The starting design is a 75-residue minibinder that rests two helices and its C-terminal tail against small ribosomal subunit protein bS6 from Pseudomonadota, mostly on the target's strands.

Target sequence: MRHYEIVFLVHPDQSEQVPQMIERYRGMIESDGGHFHRLEDWGRRQLAYPIKKAHKAHYVLMNIECSSVALAELEDAFRFNDAVLRHLILARDEAVTSPSFLARDETDRRERSEETAEGEGEPDHSANEAVVTA

Starting design: SEEDERYAREFEAFLDAHFELKKTYEGFKKEAERQGLSGAIQQAYKRYIRAGKPPTPESMERLIILALVENLPPQ

A model of the two together, with the target as the first chain:
């Protein structure tokens, strides 16, 4: 299995589908024995210039470990989903295990295993586990 | 020109101070060159700084990624 960094952009009209898309992709990767090492839902962001007349897109960043077969299935899912405006897949030589530049302390690293931060308590609403805001 | 070179030196100095970010940058830079977008990340950095925003490892990673992915051709 290899490590990949993936970014994909979803049309804002289908932004509500992003959680379901992520769960589908998680199923594809994990059912083949892969893993998600990082998942960041960046939400809707202004584009530098319009894509298909949209001025915003919903951005998602993923770092995964998977087989080449699972990757090919995922890439096909991007290519054949009209809601996906752009995608980028980069192979990484190693796991992104020290996301110091992305582990900007957005607090709930619990959605990952953070054991030394006992007593950080939950924010008012722990409804989102994404590390979207800085 | 000289202004662009100054921004490039500042960005490189920031990358040199943050090894994991530099590794990410180098991967995206190679892909940007393959796509014919070799200047896109540097121009995004210049715009970010001119907007008065401080660079952080997190914001620079997002900047590197967005500068490339937003300029890719439609799929």
């Amino acid at each position: 299995m290899r490590h990949y960094e993936i970014v994909f952009l979803v049309h804002p009209d289908q932004s509500e589908q992003v959680p379901q898309m992520i769960e589908r992709y998680r199923g594809m990767i994990e059912s083949d024995g892969g893993h998600f090492h990082r998942l960041e839902d960046w939400g809707r962001r202004q584009l530098a210039y319009p894509i298909k007349k949209a001025h915003k897109a919903h951005y998602v960043l993923m770092n995964i470990e998977c087989s080449s077969v699972a990757l090919a299935e995922l890439e096909d899912a991007f290519r054949f989903n009209d809601a996906v405006l752009r995608h980028l897949i980069l192979a990484r030589d190693e796991a992104v295990t020290s996301p110091s530049f992305l582990a900007r302390d957005e607090t709930d690293r619990r959605e990952r295993s953070e054991e030394t931060a006992e007593g950080e308590g939950e924010p008012d609403h722990s409804a989102n586990e994404a590390v979207v805001t800085a | 020109s000289e202004e662009d070179e100054r921004y490039a030196r500042e960005f490189e100095a920031f990358l040199d101070a943050h090894f994991e970010l530099k590794k990410t940058y180098e991967g995206f830079k190679k892909e940007a060159e393959r796509q014919g977008l070799s200047g896109a990340i540097q121009q995004a950095y210049k715009r970010y700084i001119r907007a008065g925003k401080p660079p952080t490892p997190e914001s620079m990673e997002r900047l590197i990624i967005l500068a490339l992915v937003e300029n890719l051709p439609p799929q």

All structures and effects described here are predictions, and none rests on a binding measurement.

Binder helix 4 lays Ile65, Leu66, Leu68 and Val69 across a hydrophobic surface formed by target Val7, Leu9, Trp42, Tyr59, Leu61 and Leu88. Helix 2 covers target Leu88 and Leu90, while the tail hydrogen-bonds around target Arg86. Each round makes one substitution in the working design, the best variant so far.

Phe28Tyr is predicted to stabilize the complex and is kept. The ring still lies against target Glu5, Leu88 and Leu90, and its new hydroxyl hydrogen-bonds to Glu5. Tyrosine probably suits this spot because it serves both the leucines and the neighboring carboxylate.

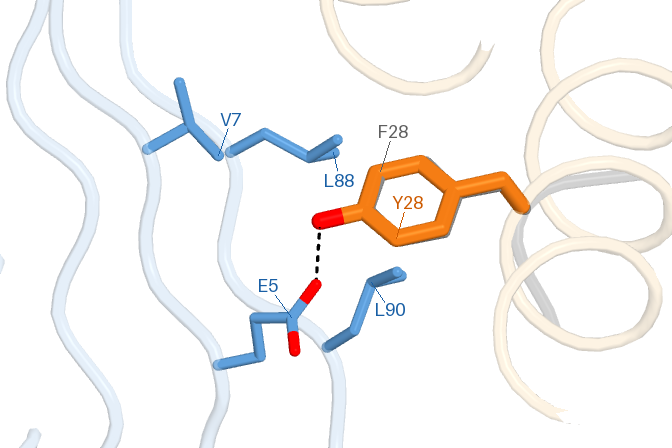
Phe28Tyr, with the old side chain gray, the new one orange, and target Glu5, Val7, Leu88 and Leu90 blue. Only one of the repeated predictions is pictured each time, with dashes for its possible hydrogen bonds; the discussion ignores those that don't recur across predictions.

With Gly27Ile, the modelled interaction gets stronger, and the substitution joins the working design. Glycine hardly reaches target Leu90, whereas isoleucine meets both Leu90 and Arg92 in a shifted pose. It plausibly fills empty space and may also steady helix 2.

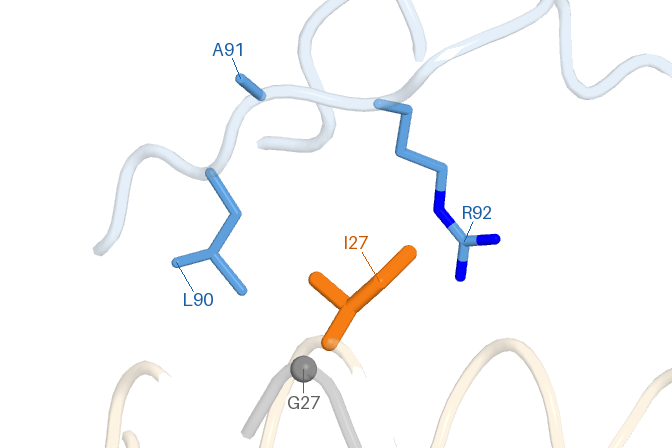
Gly27Ile beside target Leu90, Ala91 and Arg92.

Glu31Leu is computed to be strongly unfavorable. Leucine keeps glutamate's contact with target Leu90 and adds Leu88, but binder Leu68 loses its own hold on Leu88. The new contact may come at the expense of a more useful one.

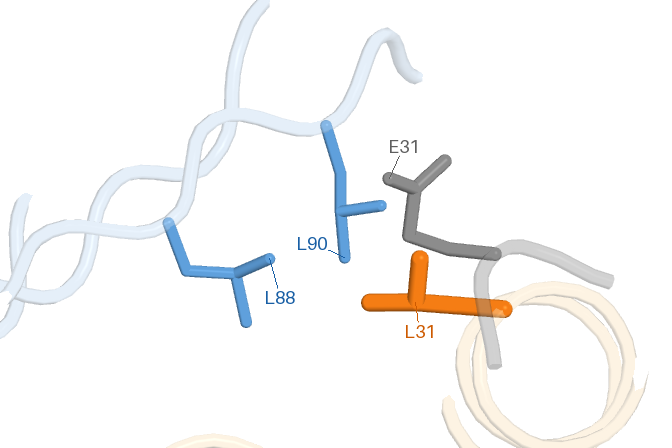
Glu31Leu with target Leu88 and Leu90.

Glu31Val makes the design less likely to bind, by the model. Valine touches target Leu90 as glutamate does, though the pose moves. Since both hydrophobic replacements fall short, this position may prefer a polar side chain, and Glu31 stays.

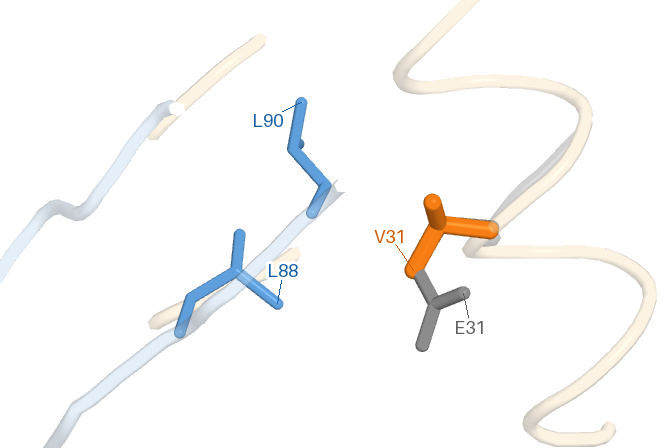
Glu31Val with target Leu88 and Leu90.

For Glu61Ala, the predicted effect is negative. Glutamate forms a salt bridge with target Arg38 and leans on Ser100 and Phe101, while alanine only grazes Phe101 and the binder shifts. Losing the charge pair and the packing together is the likely cost.

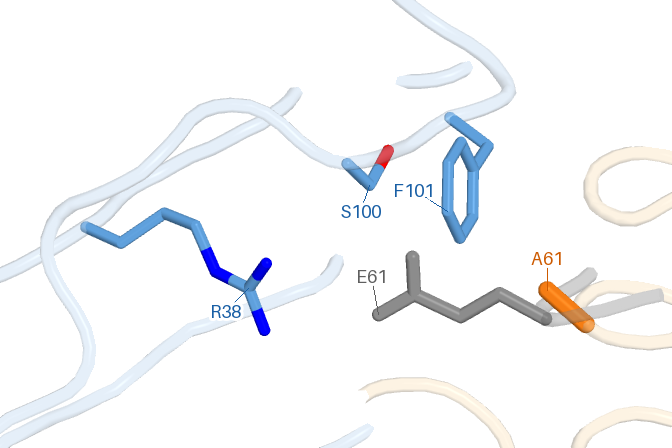
Glu61Ala near target Arg38, Ser100 and Phe101.

Gln75Lys leaves predicted binding about the same, so glutamine remains. Both residues hydrogen-bond to the backbone of target Phe78 and Val84. In a shifted pose, lysine gives up the bond to target His87 but reaches the Asn81 backbone and rests against Arg79, apparently an even trade.

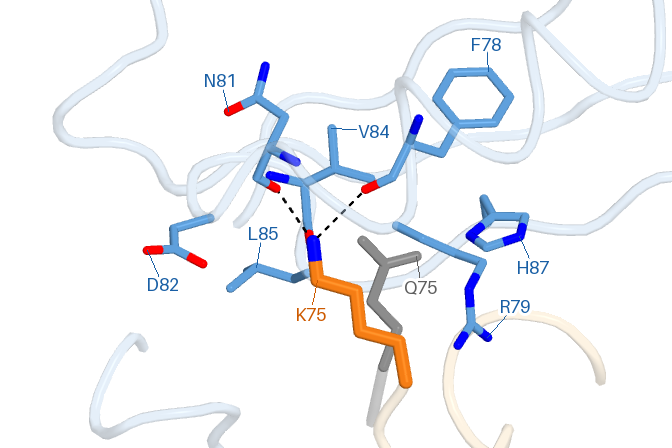
Gln75Lys among target Phe78, Arg79, Asn81, Val84 and His87.

Arg62Lys is computed to be neutral and is not adopted. The binder repositions and lysine gains contact with target Trp42 and Leu102. Either residue, however, puts a positive charge near target Arg45, so any repulsion presumably persists.

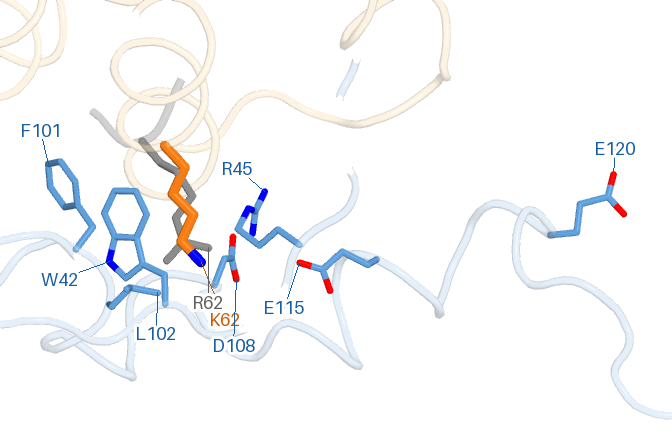
Arg62Lys with target residues including Trp42, Arg45 and Leu102.

Leu72Tyr is predicted to destabilize the complex greatly. Contact with target Leu88 survives, but this position's backbone hydrogen bond to target Arg86 disappears. Binder Gln75 also loses its bond to target His87, and binder Glu70 leaves target Leu47. The larger ring seems to unsettle the tail.

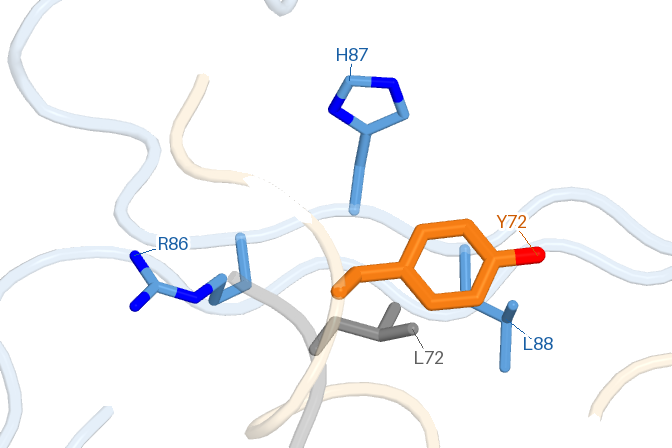
Leu72Tyr beside target Arg86, His87 and Leu88.

With Val69Trp, the modelled interaction gets much weaker. Valine sits among target Val7, Leu9 and Leu88, and tryptophan additionally reaches Tyr59, Arg86 and His87. Yet the pose changes, separating binder Tyr28, Ile65 and Glu70 from target Leu88, Val7 and Leu47, respectively. The indole is probably too bulky to let the rest of the interface settle.

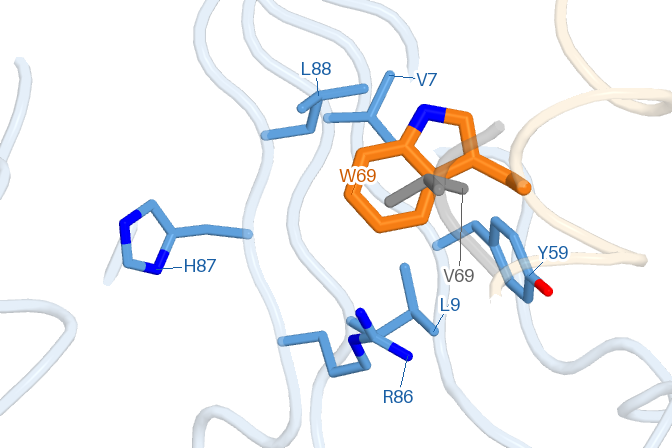
Val69Trp among target Val7, Leu9, Tyr59, Arg86, His87 and Leu88.

The predicted effect of Asn71Trp is negative. Asparagine only brushes target Tyr49, and tryptophan makes fuller contact as the binder moves. That local gain does not explain the result.

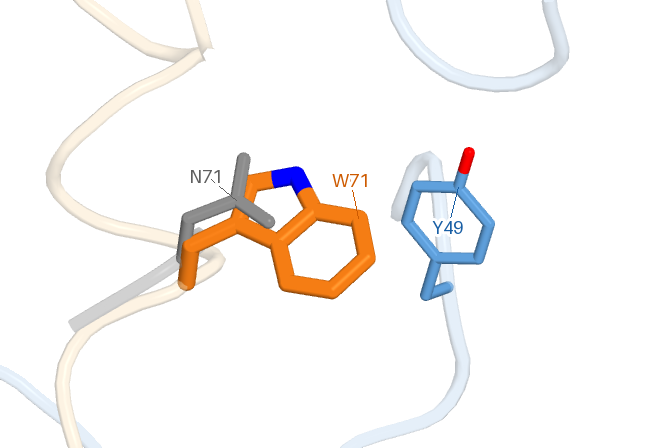
Asn71Trp next to target Tyr49.

By the model, Phe19Pro makes the design more likely to bind, and it is carried forward. Neither residue has a lasting contact with the target, but the pose adjusts and binder Glu20 gains a salt bridge with target Arg104. The benefit is presumably indirect, perhaps from proline restricting the backbone early in helix 2.

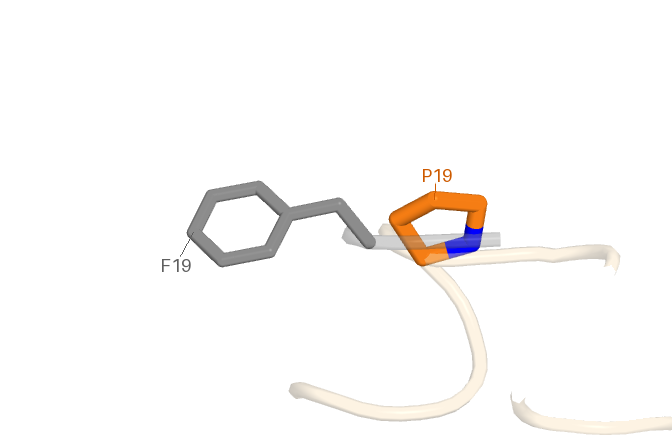
Phe19Pro, with no target residue near enough to draw.

Leu21Val is computed to be unfavorable. Both side chains touch target Phe101. Elsewhere, binder Thr24 loses its hydrogen bond to target Arg92, which may outweigh new packing by binder Glu31 and Arg62. Valine's lower helix propensity could also contribute.

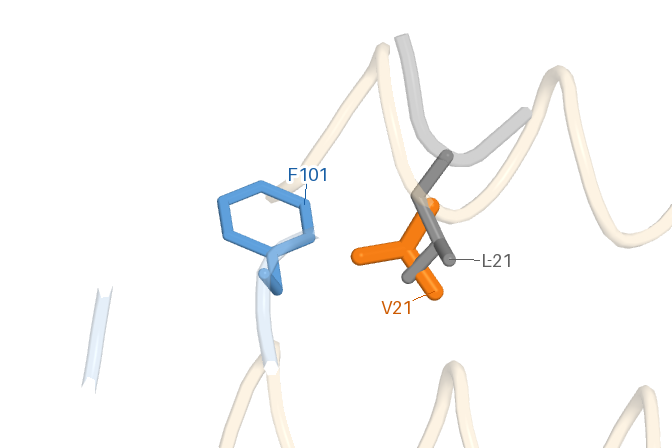
Leu21Val next to target Phe101.

Val69Ile is predicted to destabilize the complex. Isoleucine retains target Val7, Leu9 and Leu88 and extends to Arg86 and His87. As in the tryptophan round, touching more of the target does not help, which suggests that valine already fills the available room.

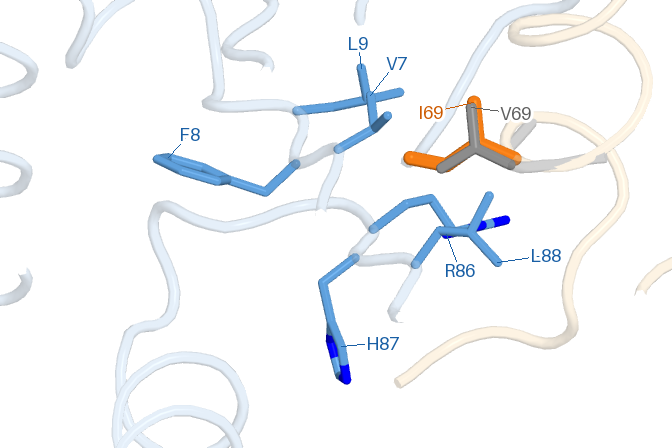
Val69Ile among target Val7, Leu9, Arg86, His87 and Leu88.

Arg50Glu has essentially no predicted effect and is left out. This helix 3 position makes no persistent target contact with either charge, consistent with its tolerance of the reversal.

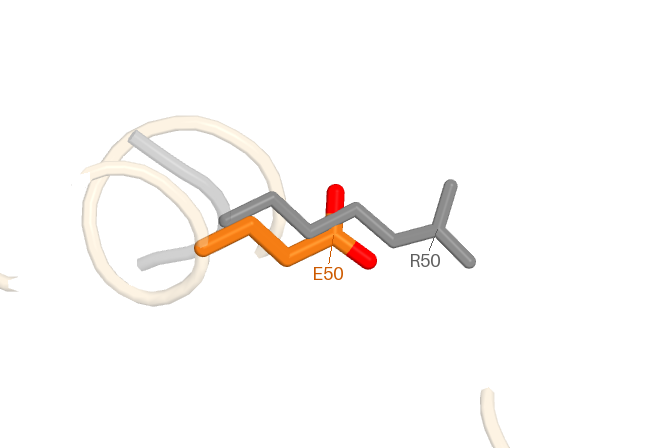
Arg50Glu, with no target residue near enough to draw.

After Pro57Ile, the modelled interaction is about as strong as before, and the working design keeps proline. Either residue rests on target Phe101. Changes elsewhere may cancel out: binder Leu66 gains target Trp42, for example, while binder Val69 trades target Val7 for Arg86 and His87.

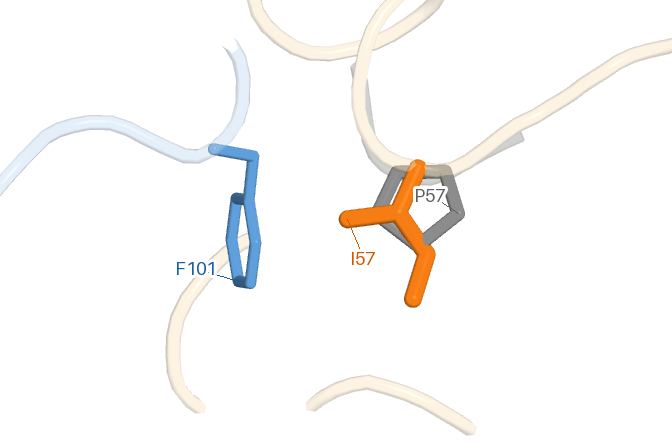
Pro57Ile next to target Phe101.

Leu68Lys leaves the design far less likely to bind, by the model. Lysine still lies against target Leu88, so the contacts alone do not account for the drop. A likely cause is the cost of bringing a charge onto a hydrophobic patch without a partner.

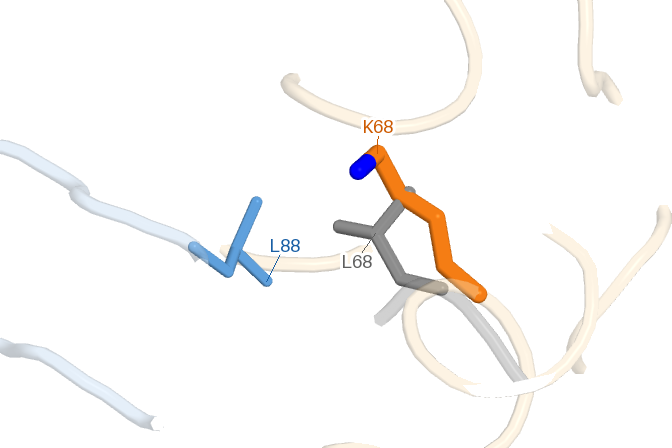
Leu68Lys against target Leu88.

Leu66Ala is computed to be favorable and enters the working design. Alanine keeps leucine's contact with target Tyr59 while the binder resettles. Binder Glu61 gains a salt bridge with target Arg38, and binder Arg62 and Ile65 meet target Trp42 and Leu61, respectively. The smaller side chain may let helix 4 seat better, offsetting losses that include the bridge from binder Glu20 to target Arg104.

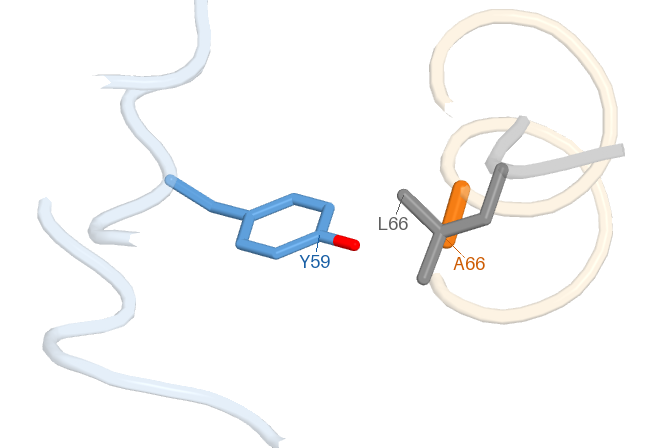
Leu66Ala beside target Tyr59.

With Leu72Phe, the modelled interaction gets weaker. Phenylalanine preserves both the packing against target Leu88 and the backbone bond to target Arg86. However, binder Gln75 loses its bonds to the backbone of target Phe78 and Val84, and binder Ala66 leaves target Tyr59. As with tyrosine, an aromatic ring here appears to disturb the tail.

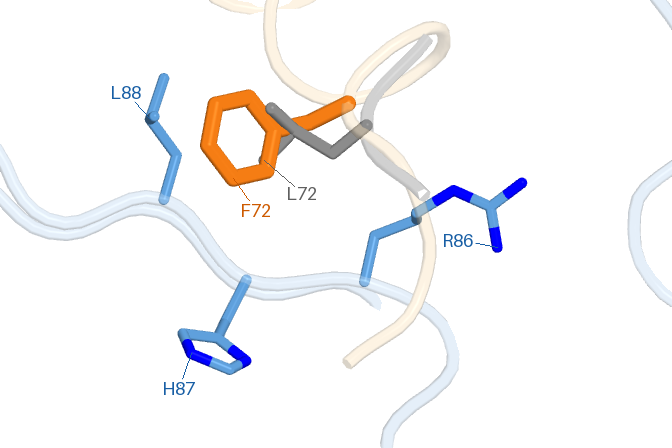
Leu72Phe beside target Arg86, His87 and Leu88.

The best design overall is Phe19Pro/Gly27Ile/Phe28Tyr/Leu66Ala. By the model, it is far more likely to bind than the starting design, and its interface is predicted with confidence.

Final design: SEEDERYAREFEAFLDAHPELKKTYEIYKKEAERQGLSGAIQQAYKRYIRAGKPPTPESMERLIIAALVENLPPQ

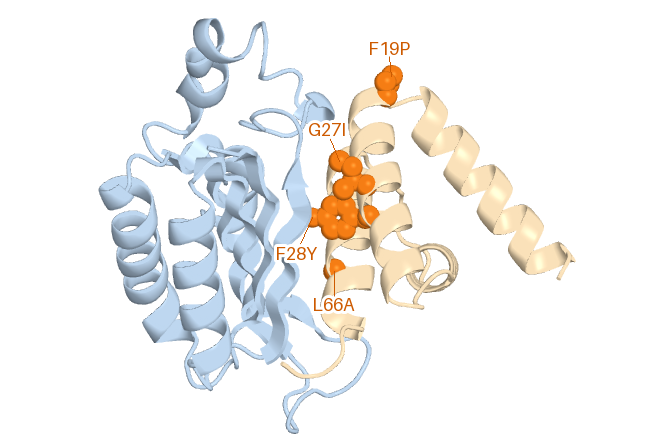
The final complex, with the target pale blue, the binder pale orange and the side chains that differ from the start as orange spheres.

The predictions favor a binder that covers the hydrophobic face of the bS6 strands with modestly sized aliphatic side chains. Binder Ile65, Leu68, Val69 and Leu72 carry this core, with valine preferred to larger residues at 69 and alanine to leucine at neighboring 66. On helix 2, the model favors isoleucine at 27 against target Arg92, and tyrosine at 28 to cover target Leu88 and Leu90 while bonding to Glu5. Proline at 19 appears to help indirectly.

Around the core, the predictions favor keeping binder Glu31, an acid at 61 opposite target Arg38, and a hydrogen-bond donor at 75 for the target backbone. Binder positions 50, 57 and 62 tolerate the replacements tried. The changes to avoid are lysine at 68, extra bulk at 69, aromatic rings at 72, tryptophan at 71, leucine or valine at 31, and valine at 21. Several of these add local contacts yet weaken predicted binding, so a side chain is best judged by how the whole interface sits around it.